# Antibody variants against an ArnR1-like winged helix protein

The starting design is an antibody Fv modelled against the strands and a neighbouring helix of its target, an ArnR1-like winged helix-turn-helix domain-containing protein from Methanosarcinales.

Starting design: VH: QVQLVQSGAEVKKPGASVKVSCKAFGYNITDYEIHWVRQAPGQGLEWVGWINPDFDATRYAQKFQGRVTMTRDTSISTAYMELSRLRSDDTAVYYCARLLLSDSDDIFDYWGQGTMVTVSS VL: DIQMTQSPSSVSASVGDRVTIACQASQSINSYLNWYQQRPGKAPQLLIYKASTLQSGVPSRFSGSGSGTDFTLTINSLQPEDFATYYCQQDYYDYLTFGGGTKLEIK

Target, possibly one domain of the protein: MNYMDLTNDERKVLELLGKLHVSQNKNINEATIRKKLPSKYHGNLHETIKNLHKKGLLRYYRSQNYCLTDEGKKIAESLAIELFKKTYGDLRILLIM

Computed backbone of the complex, before any changes:
């Protein structure tokens, strides 16, 4: 359940990381995150990352690379699933029909 | 250009703590990690840990976990390493460094002049 | 934590000689291996990064090779300024590990 008080920018970053299957054991570079986000999120990206770190959802790995914490991974996966459902509907409903 | 200037030599007794400072010139310390590396007399290099001054994030070598604390004060462009419960085998020169690593965009590594810490019983 | 083993611990050589220094990691570090030179009384200085890439300003007589667990630093045609201690260092993980060092002495 997504009861964290997340800004829209924070949600978009975590949603992306969930789509990319980032984890405690798979990090991602800040430049790669920027490339894969819409340009409207680029200007605040570093601050968004710092806030996610403060909230315990990201960990700084090294050299502007980040990984997800256990809590961050759960939220990121949940957000990625919610996006899929909004875009394509509930596939379980389609399978029943 | 880029320069790291460390605090002066320290003489301590076993059981005490020491805090070494590293002041950065020529760049914004929030842009790069600061590593701490020590070298006992006549011995090799030993990595102690790093701090990212922007995130206040740290990573310590397992050997030092629980005894070392790395901090910073970005308003004076300074990083710190504090080592507690000192032993005679902590006697070493302690360097701060901005390292060029395999995934870095940096051009050069930069090292402080070193701080001799002597622990004598 | 990963261990880095250098050999030999010291080597005696003459100006003009070719010297090789070995570094072995206890686990694969791909090519995430750096070499440092340290002259007496000085801080270390980066020589080679990512196993084989020479740092800017490093003479071409230095070369690095290897991947996985076994790495080599080679110095062709030793010069007087090359007599120093050399360290390998892994940066594959978010922690760093130095090798024990190899002291290169004039014969």
């Amino acid at each position: 359940m997504n009861y964290m008080d997340l800004t829209n920018d924070e949600r978009k970053v975590l949603e992306l990381l969930g789509k990319l299957h980032v984890s405690q054991n798979k990090n991602i570079n800040e430049a790669t995150i920027r490339k894969k986000l819409p340009s409207k999120y680029h200007g605040n990206l570093h601050e968004t990352i710092k806030n996610l770190h403060k909230k315990g959802l990201l960990r700084y790995y090294r050299s502007q690379n980040y990984c997800l914490t256990d809590e961050g991974k759960k939220i990121a996966e949940s957000l990625a699933i919610e996006l899929f459902k909004k875009t394509y509907g509930d596939l379980r409903i389609l399978l029943i029909m | 250009q880029v320069q790291l200037v460390q605090s002066g030599a320290e003489v301590k007794k076993p059981g005490a703590s020491v805090k070494v400072s590293c002041k950065a010139f020529g760049y914004n310390i929030t842009d790069y990690e600061i590593h701490w590396v020590r070298q006992a007399p006549g011995q090799g290099l030993e990595w102690v840990g790093w701090i990212n001054p922007d995130f206040d994030a740290t990573r310590y070598a397992q050997k030092f976990q629980g005894r070392v604390t790395m901090t910073r004060d970005t308003s004076i462009s300074t990083a710190y390493m504090e080592l507690s419960r000192l032993r005679s085998d902590d006697t070493a020169v302690y360097y701060c460094a901005r390292l060029l690593l395999s995934d870095s965009d940096d051009i050069f590594d930069y090292w402080g002049q070193g701080t001799m810490v002597t622990v004598s019983s | 934590d990963i261990q880095m083993t250098q050999s030999p611990s010291s080597v005696s050589a003459s100006v003009g000689d070719r010297v090789t220094i070995a570094c072995q990691a206890s686990q694969s570090i791909n090519s995430y291996l750096n070499w440092y030179q340290q002259r007496p009384g000085k801080a270390p200085q980066l020589l080679i990064y990512k196993a084989s890439t020479l740092q800017s300003g490093v003479p071409s007589r230095f070369s690095g090779s290897g991947s996985g667990t076994d790495f080599t630093l080679t110095i062709n045609s030793l010069q007087p300024e090359d007599f120093a201690t050399y360290y390998c260092q892994q940066d594959y993980y978010d922690y760093l590990t130095f090798g024990g060092g190899t002291k290169l002495e004039i014969k």

Antibody residues are marked HC (heavy chain) or LC (light chain) and numbered sequentially along each chain; unmarked residues belong to the target. Every structure and outcome here is a computed prediction, and none is measured in a laboratory.

HC Glu33, HC Trp50, HC Asn52 and HC Ala57 gather around Tyr60 on a target strand, while HC Asp54 and HC Phe55 reach the helix bearing His46 and Lys50. CDR-H3 and CDR-L3 meet the stretch from Tyr61 to Ser63. Each mutant is compared with the template, the best design up to that point.

## CDR-H2 and the helical face

For the HC p.Phe55Leu mutant, predicted affinity falls sharply relative to the template. The phenylalanine lies against His46, Ile49, Lys50 and His53 of the helix and Tyr60 and Tyr66 of the strands. With leucine, the complex cannot be placed reliably. Hydrophobicity alone seems insufficient, perhaps because only a broad ring spans both surfaces.

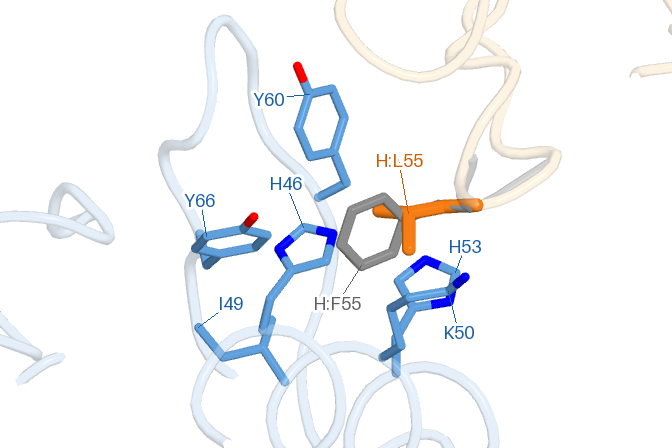
HC p.Phe55Leu is overlaid on the template pose, with the old side chain gray, the new one orange, and target His46, Ile49, Lys50, His53, Tyr60 and Tyr66 blue. Here and below, any dashes link polar atoms that lie close in one sampled model; the description keeps to bonds found in a majority of the models.

HC p.Asp54Thr brings a large predicted loss of affinity. The aspartate hydrogen-bonds to His46 and forms a salt bridge with Lys50, and the mutant has no dependable binding geometry. Threonine can form hydrogen bonds but is neutral, so the missing charge is a likely cause.

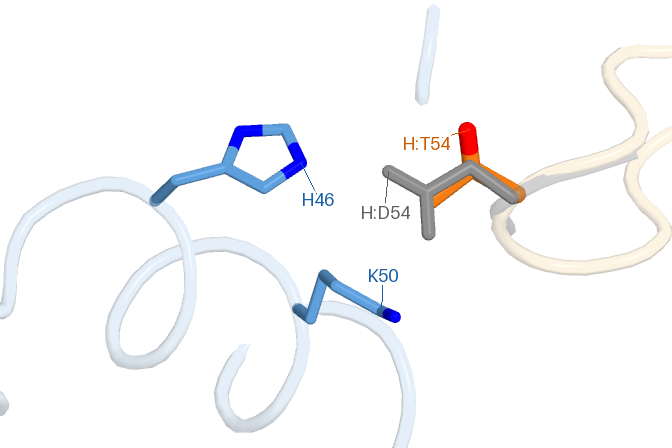
HC p.Asp54Thr is overlaid on the template pose beside target His46 and Lys50.

## Around the Tyr60 strand

In the modelled complex, the mutant combining HC p.Ala57Ile and LC p.Tyr92Trp binds about as favorably as the template. The isoleucine keeps alanine's contact with Tyr60 and also reaches His53. The tryptophan replaces a tyrosine that only grazes the target and gains a backbone hydrogen bond to Tyr61. Elsewhere, HC Trp50 meets Arg62 while HC Phe55 loses Ile49. These shifts may offset one another, and neither change is kept.

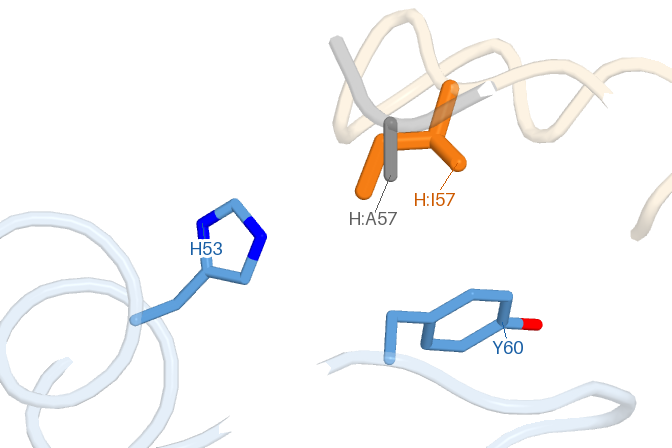
HC p.Ala57Ile is shown with target His53 and Tyr60.

In predicted binding, HC p.Glu33Tyr with LC p.Tyr93Thr is a long step backward. In the template, HC Glu33 hydrogen-bonds to Tyr60 and the Ser63 backbone, and LC Tyr93 makes a backbone hydrogen bond to Arg62. The mutant's placement is uncertain. A bulky ring may fit poorly in the glutamate's polar site, but the effects of the two changes cannot be separated.

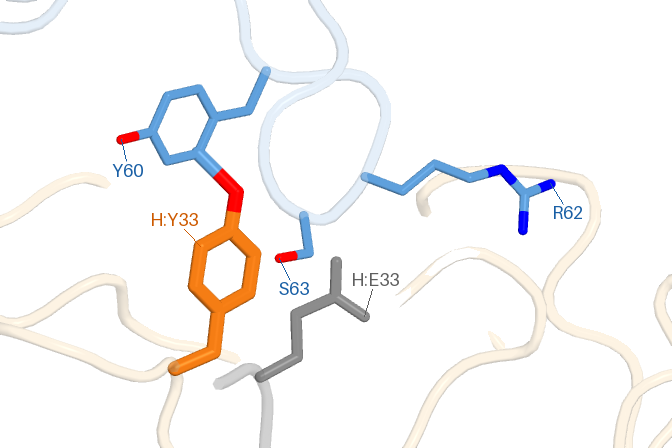
HC p.Glu33Tyr is shown with target Tyr60, Arg62 and Ser63.

With LC p.Asp94Glu, computed affinity rises. Glutamate still rests on Tyr61 but exchanges the backbone hydrogen bond there for a salt bridge with target Arg59, and HC Trp50 gains contact with Arg62. The extra methylene plausibly brings the carboxylate within reach of Arg59. This mutant becomes the template.

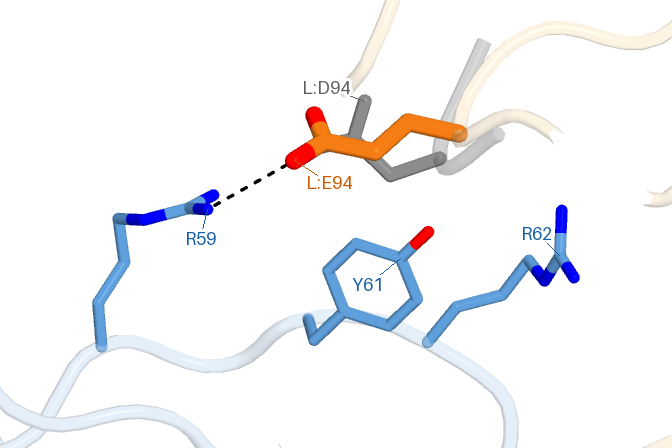
LC p.Asp94Glu is shown with target Arg59, Tyr61 and Arg62.

The predicted outcome of HC p.Trp50Val is a loss of affinity. The indole covers Tyr60 and Arg62 in the template, whereas valine yields no well-defined complex. A small, branched side chain probably cannot supply the flat surface that suits tyrosine and arginine.

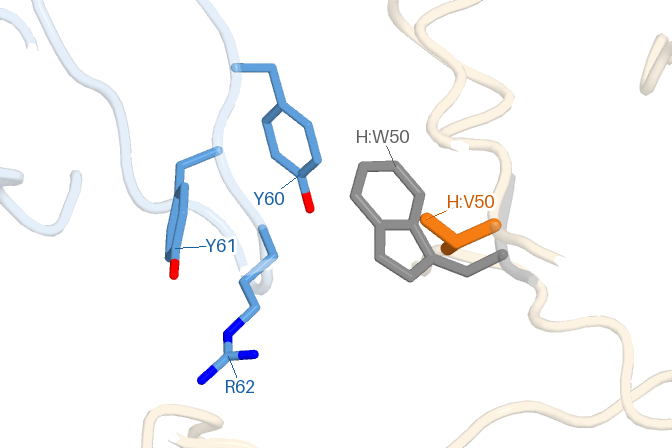
HC p.Trp50Val is shown with target Tyr60, Tyr61 and Arg62.

The HC p.Glu33Thr mutant is modelled to bind far less favorably than the template. Besides hydrogen-bonding to Tyr60 and the Ser63 backbone, the glutamate now lies against both Tyr60 and Arg62. No trustworthy arrangement emerges with threonine, which suggests that this site needs a carboxylate and that a hydroxyl is a poor substitute.

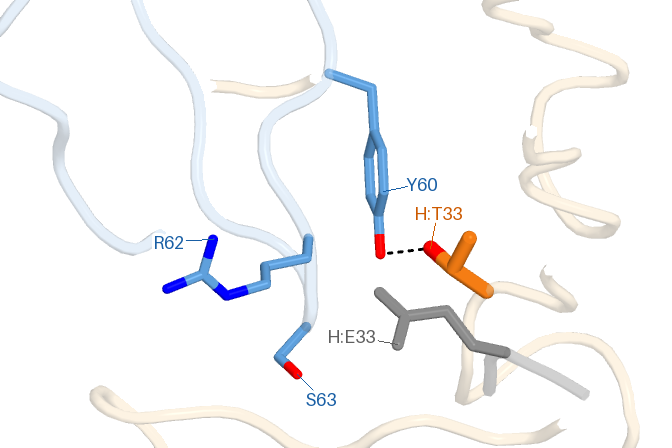
HC p.Glu33Thr is shown with target Tyr60, Arg62 and Ser63.

## The surroundings of Arg62 and the helix

HC p.Ser104Tyr is a major setback for predicted binding. The serine only brushes Ser63, yet tyrosine leaves the docking unresolved. Lost contacts do not explain this, although a large ring might crowd the interface or reshape CDR-H3.

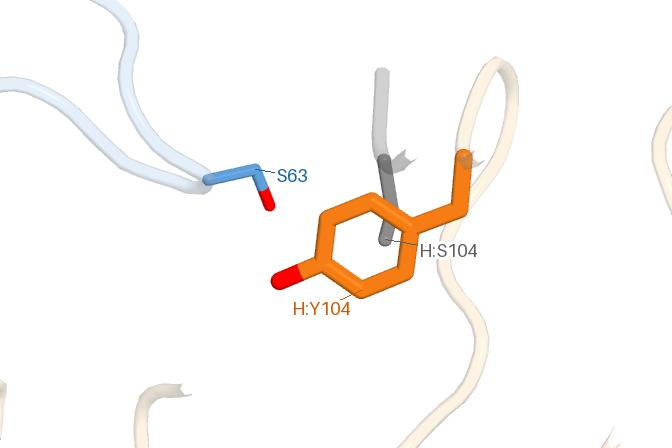
HC p.Ser104Tyr is overlaid on the template pose beside target Ser63.

For LC p.Asp91Gln, expected affinity falls. The aspartate makes a backbone hydrogen bond to Arg62, which glutamine could in principle retain, but the mutant cannot be positioned with confidence. The acidic side chain may help indirectly, by shaping the loop or attracting the arginine.

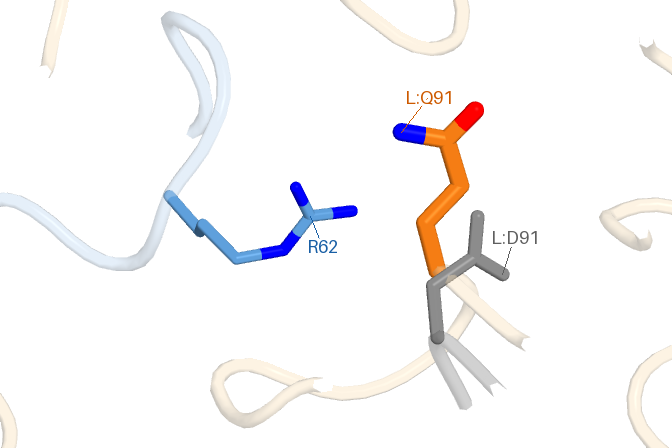
LC p.Asp91Gln is shown with target Arg62.

HC p.Phe55Asp gives a large predicted loss of affinity. It removes the ring that bridges the helix to Tyr60 and Tyr66, and no reliable complex results. Burying a charge beside Ile49 could be costly, but because leucine also fares badly, loss of the aromatic surface is the simpler inference.

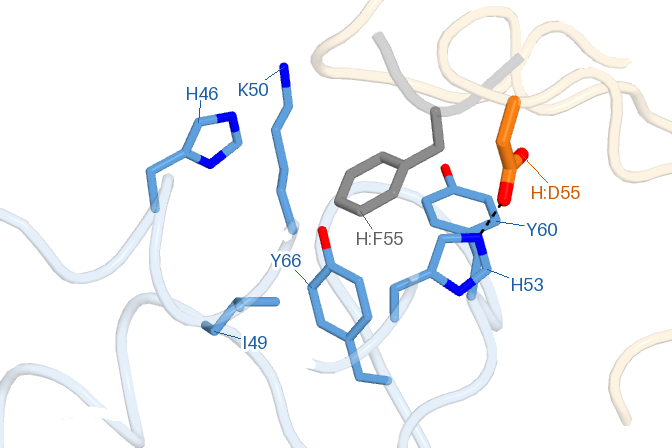
HC p.Phe55Asp is shown with target His46, Ile49, Lys50, His53, Tyr60 and Tyr66.

In the computed complex, the LC p.Tyr32Arg mutant binds more favorably than the template. The tyrosine has no consistent target partner, and the arginine sits near Arg62, where like charges should repel. LC Glu94 gains a backbone hydrogen bond to Arg62, while HC Glu33 no longer rests against that residue. The benefit may be indirect, since the new side chain's own contacts do not account for it. The change is carried forward.

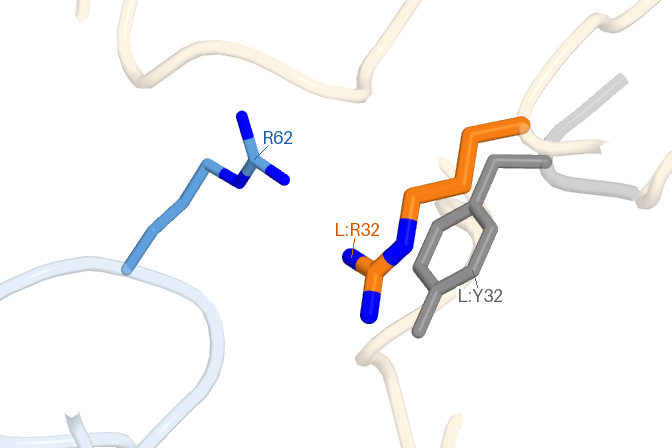
LC p.Tyr32Arg is shown with target Arg62.

For predicted binding, HC p.Asp103Trp is a step backward. The aspartate forms a salt bridge with Arg62, a hydrogen bond to Ser63 and a backbone hydrogen bond to Asn65, whereas tryptophan finds no lasting contact. HC Leu101 and LC Glu94 also lose contacts with Arg62, and HC Asp31 loses its backbone bond to Gln64. The bulky indole appears to unsettle neighbouring loops as well as its own.

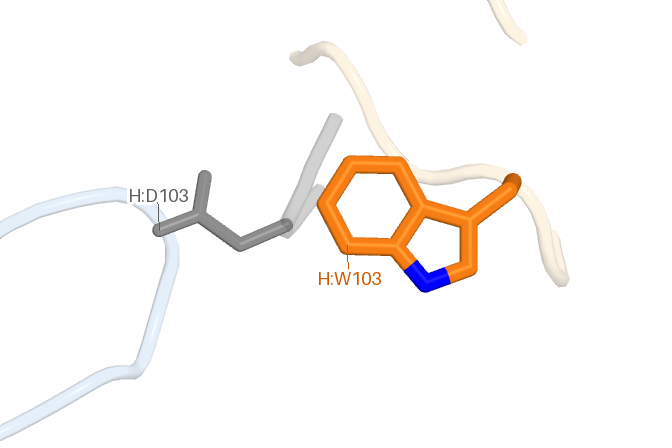
HC p.Asp103Trp is shown with the template overlaid on the mutant's pose.

## The heavy-chain loops and CDR-L3

When HC p.Glu33Asp is combined with LC p.Tyr93Glu, predicted affinity rises. HC Asp33 preserves the hydrogen bonds to Tyr60 and the Ser63 backbone and adds close packing against Tyr60. LC Glu93 keeps the backbone bond to Arg62, although the bonds from HC Asp103 to Ser63 and from LC Glu94 to Arg62 disappear. Either a snugger fit at Tyr60 or more negative charge near Arg62 could be responsible. Both changes enter the template.

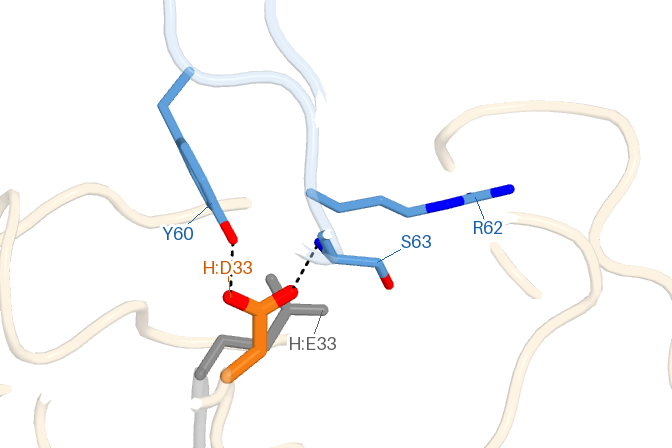
HC p.Glu33Asp is shown with target Tyr60, Arg62 and Ser63.

The prediction for HC p.Asp103Gln is essentially unchanged affinity. Glutamine gives up the Arg62 salt bridge but hydrogen-bonds to Asn27, makes backbone bonds to Asn29 and Asn65, and leans on Asn65. LC Glu94 also regains its backbone bond to Arg62. Polar contacts can apparently replace the charge pair, a compensation that tryptophan does not offer. The template keeps aspartate.

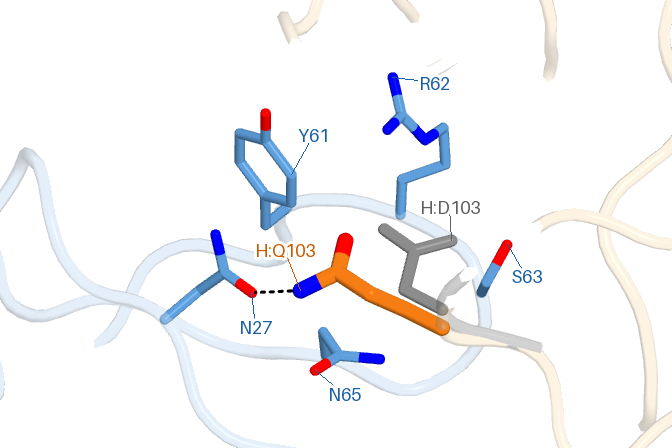
HC p.Asp103Gln is shown with target Asn27, Tyr61, Arg62, Ser63 and Asn65.

Modelled again on the current template, HC p.Phe55Asp binds far less favorably. The phenylalanine still spans the same helix and strand residues, and without it the binding geometry is again uncertain. The intervening changes do not seem to lessen the dependence on this ring.

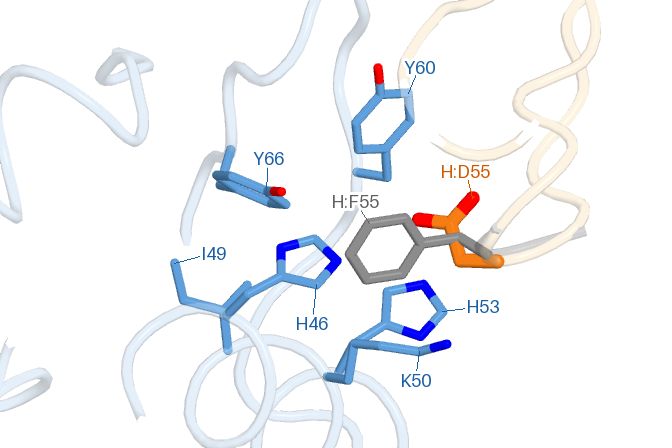
HC p.Phe55Asp is overlaid on the template pose among target His46, Ile49, Lys50, His53, Tyr60 and Tyr66.

In computed binding, HC p.Asp33Met is a large step down. Methionine lacks the carboxylate that bonds to Tyr60 and the Ser63 backbone, and the model settles on no convincing complex. Together with the threonine mutant, this suggests that the acidic group matters more than side-chain length.

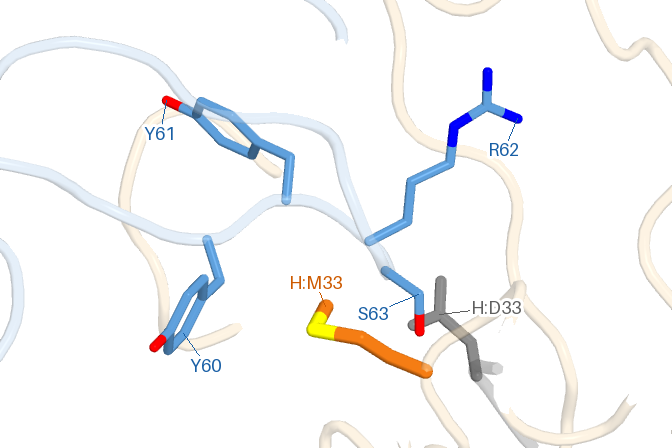
HC p.Asp33Met is shown with target Tyr60, Tyr61, Arg62 and Ser63.

For HC p.Asp105Thr, predicted affinity falls steeply. The aspartate only skims Asn29 and Ala31, and threonine has no stable partner, so direct contacts explain little. However, HC Leu101 shifts from Arg62 to Ser63 and Gln64, HC Leu99 meets Arg62 as HC Trp50 leaves it, and HC Asp31 loses its backbone bond to Gln64. The aspartate may therefore help set the conformation of CDR-H3.

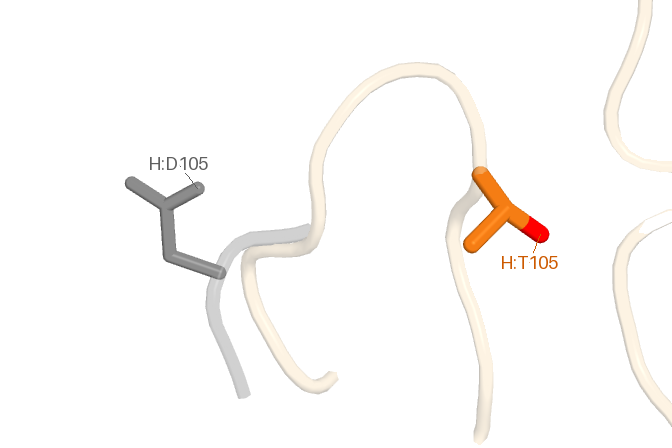
HC p.Asp105Thr is shown with the template overlaid on the mutant's pose.

HC p.Asn52Val carries a large predicted loss of affinity. Valine still touches Tyr60 but cannot reproduce the asparagine's hydrogen bond to it, and HC Ala57 loses contact with the same residue. As the two side chains are similar in size, the polar amide is probably what this site needs.

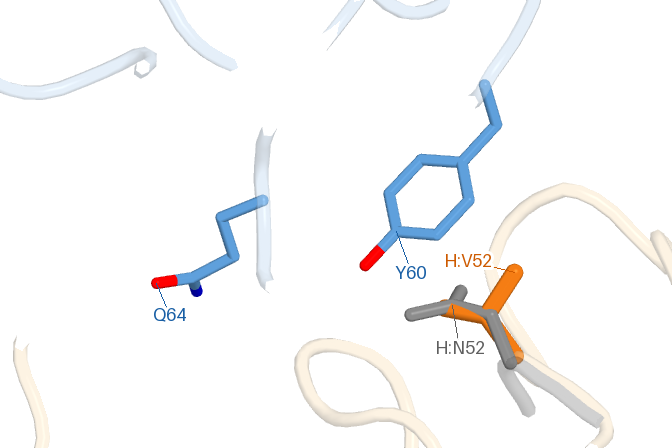
HC p.Asn52Val is shown with target Tyr60 and Gln64.

## The interface as a whole

The best design carries HC p.Glu33Asp, LC p.Tyr32Arg, LC p.Tyr93Glu and LC p.Asp94Glu. It is predicted to bind far better than the starting design, and its interface is modelled with confidence.

Its sequence is: VH: QVQLVQSGAEVKKPGASVKVSCKAFGYNITDYDIHWVRQAPGQGLEWVGWINPDFDATRYAQKFQGRVTMTRDTSISTAYMELSRLRSDDTAVYYCARLLLSDSDDIFDYWGQGTMVTVSS VL: DIQMTQSPSSVSASVGDRVTIACQASQSINSRLNWYQQRPGKAPQLLIYKASTLQSGVPSRFSGSGSGTDFTLTINSLQPEDFATYYCQQDYEEYLTFGGGTKLEIK

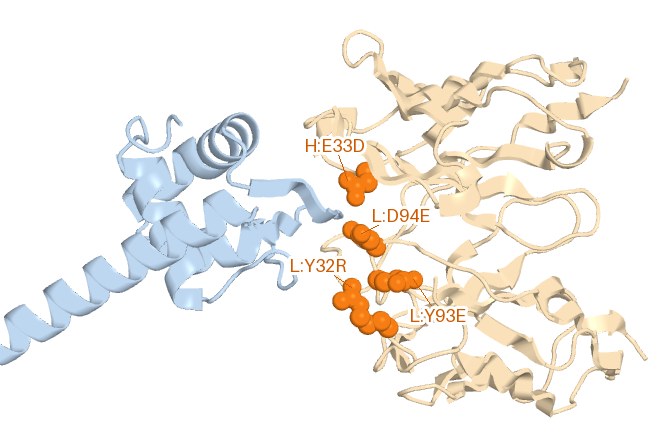
The final complex is shown with the target pale blue, the antibody pale orange, and side chains that differ from the start as orange spheres.

The predictions favor a binder that surrounds Tyr60 with both aromatic surface and hydrogen bonds. HC Phe55 joins the helix to the strands, HC Trp50 covers Tyr60 through Arg62, and HC Asn52 and an acid at HC 33 provide the polar partners. On the helix, HC Asp54 complements His46 and Lys50.

Around Arg62, the predictions favor an acidic CDR-L3, with LC Asp91 and LC Glu94, although the latter's salt bridge to target Arg59 is absent from the final model. LC Glu93 is supported only in combination with HC Asp33, and LC Arg32 is preferred for reasons that remain unclear. HC 103 accepts either aspartate or glutamine.

The models argue against shrinking the aromatic residues at HC 50 and HC 55, removing the acids at HC 33 and HC 54, making HC 52 nonpolar, or placing large rings at HC 103 or HC 104. They also favor keeping HC Asp105, which appears to matter even though it makes little contact with the target.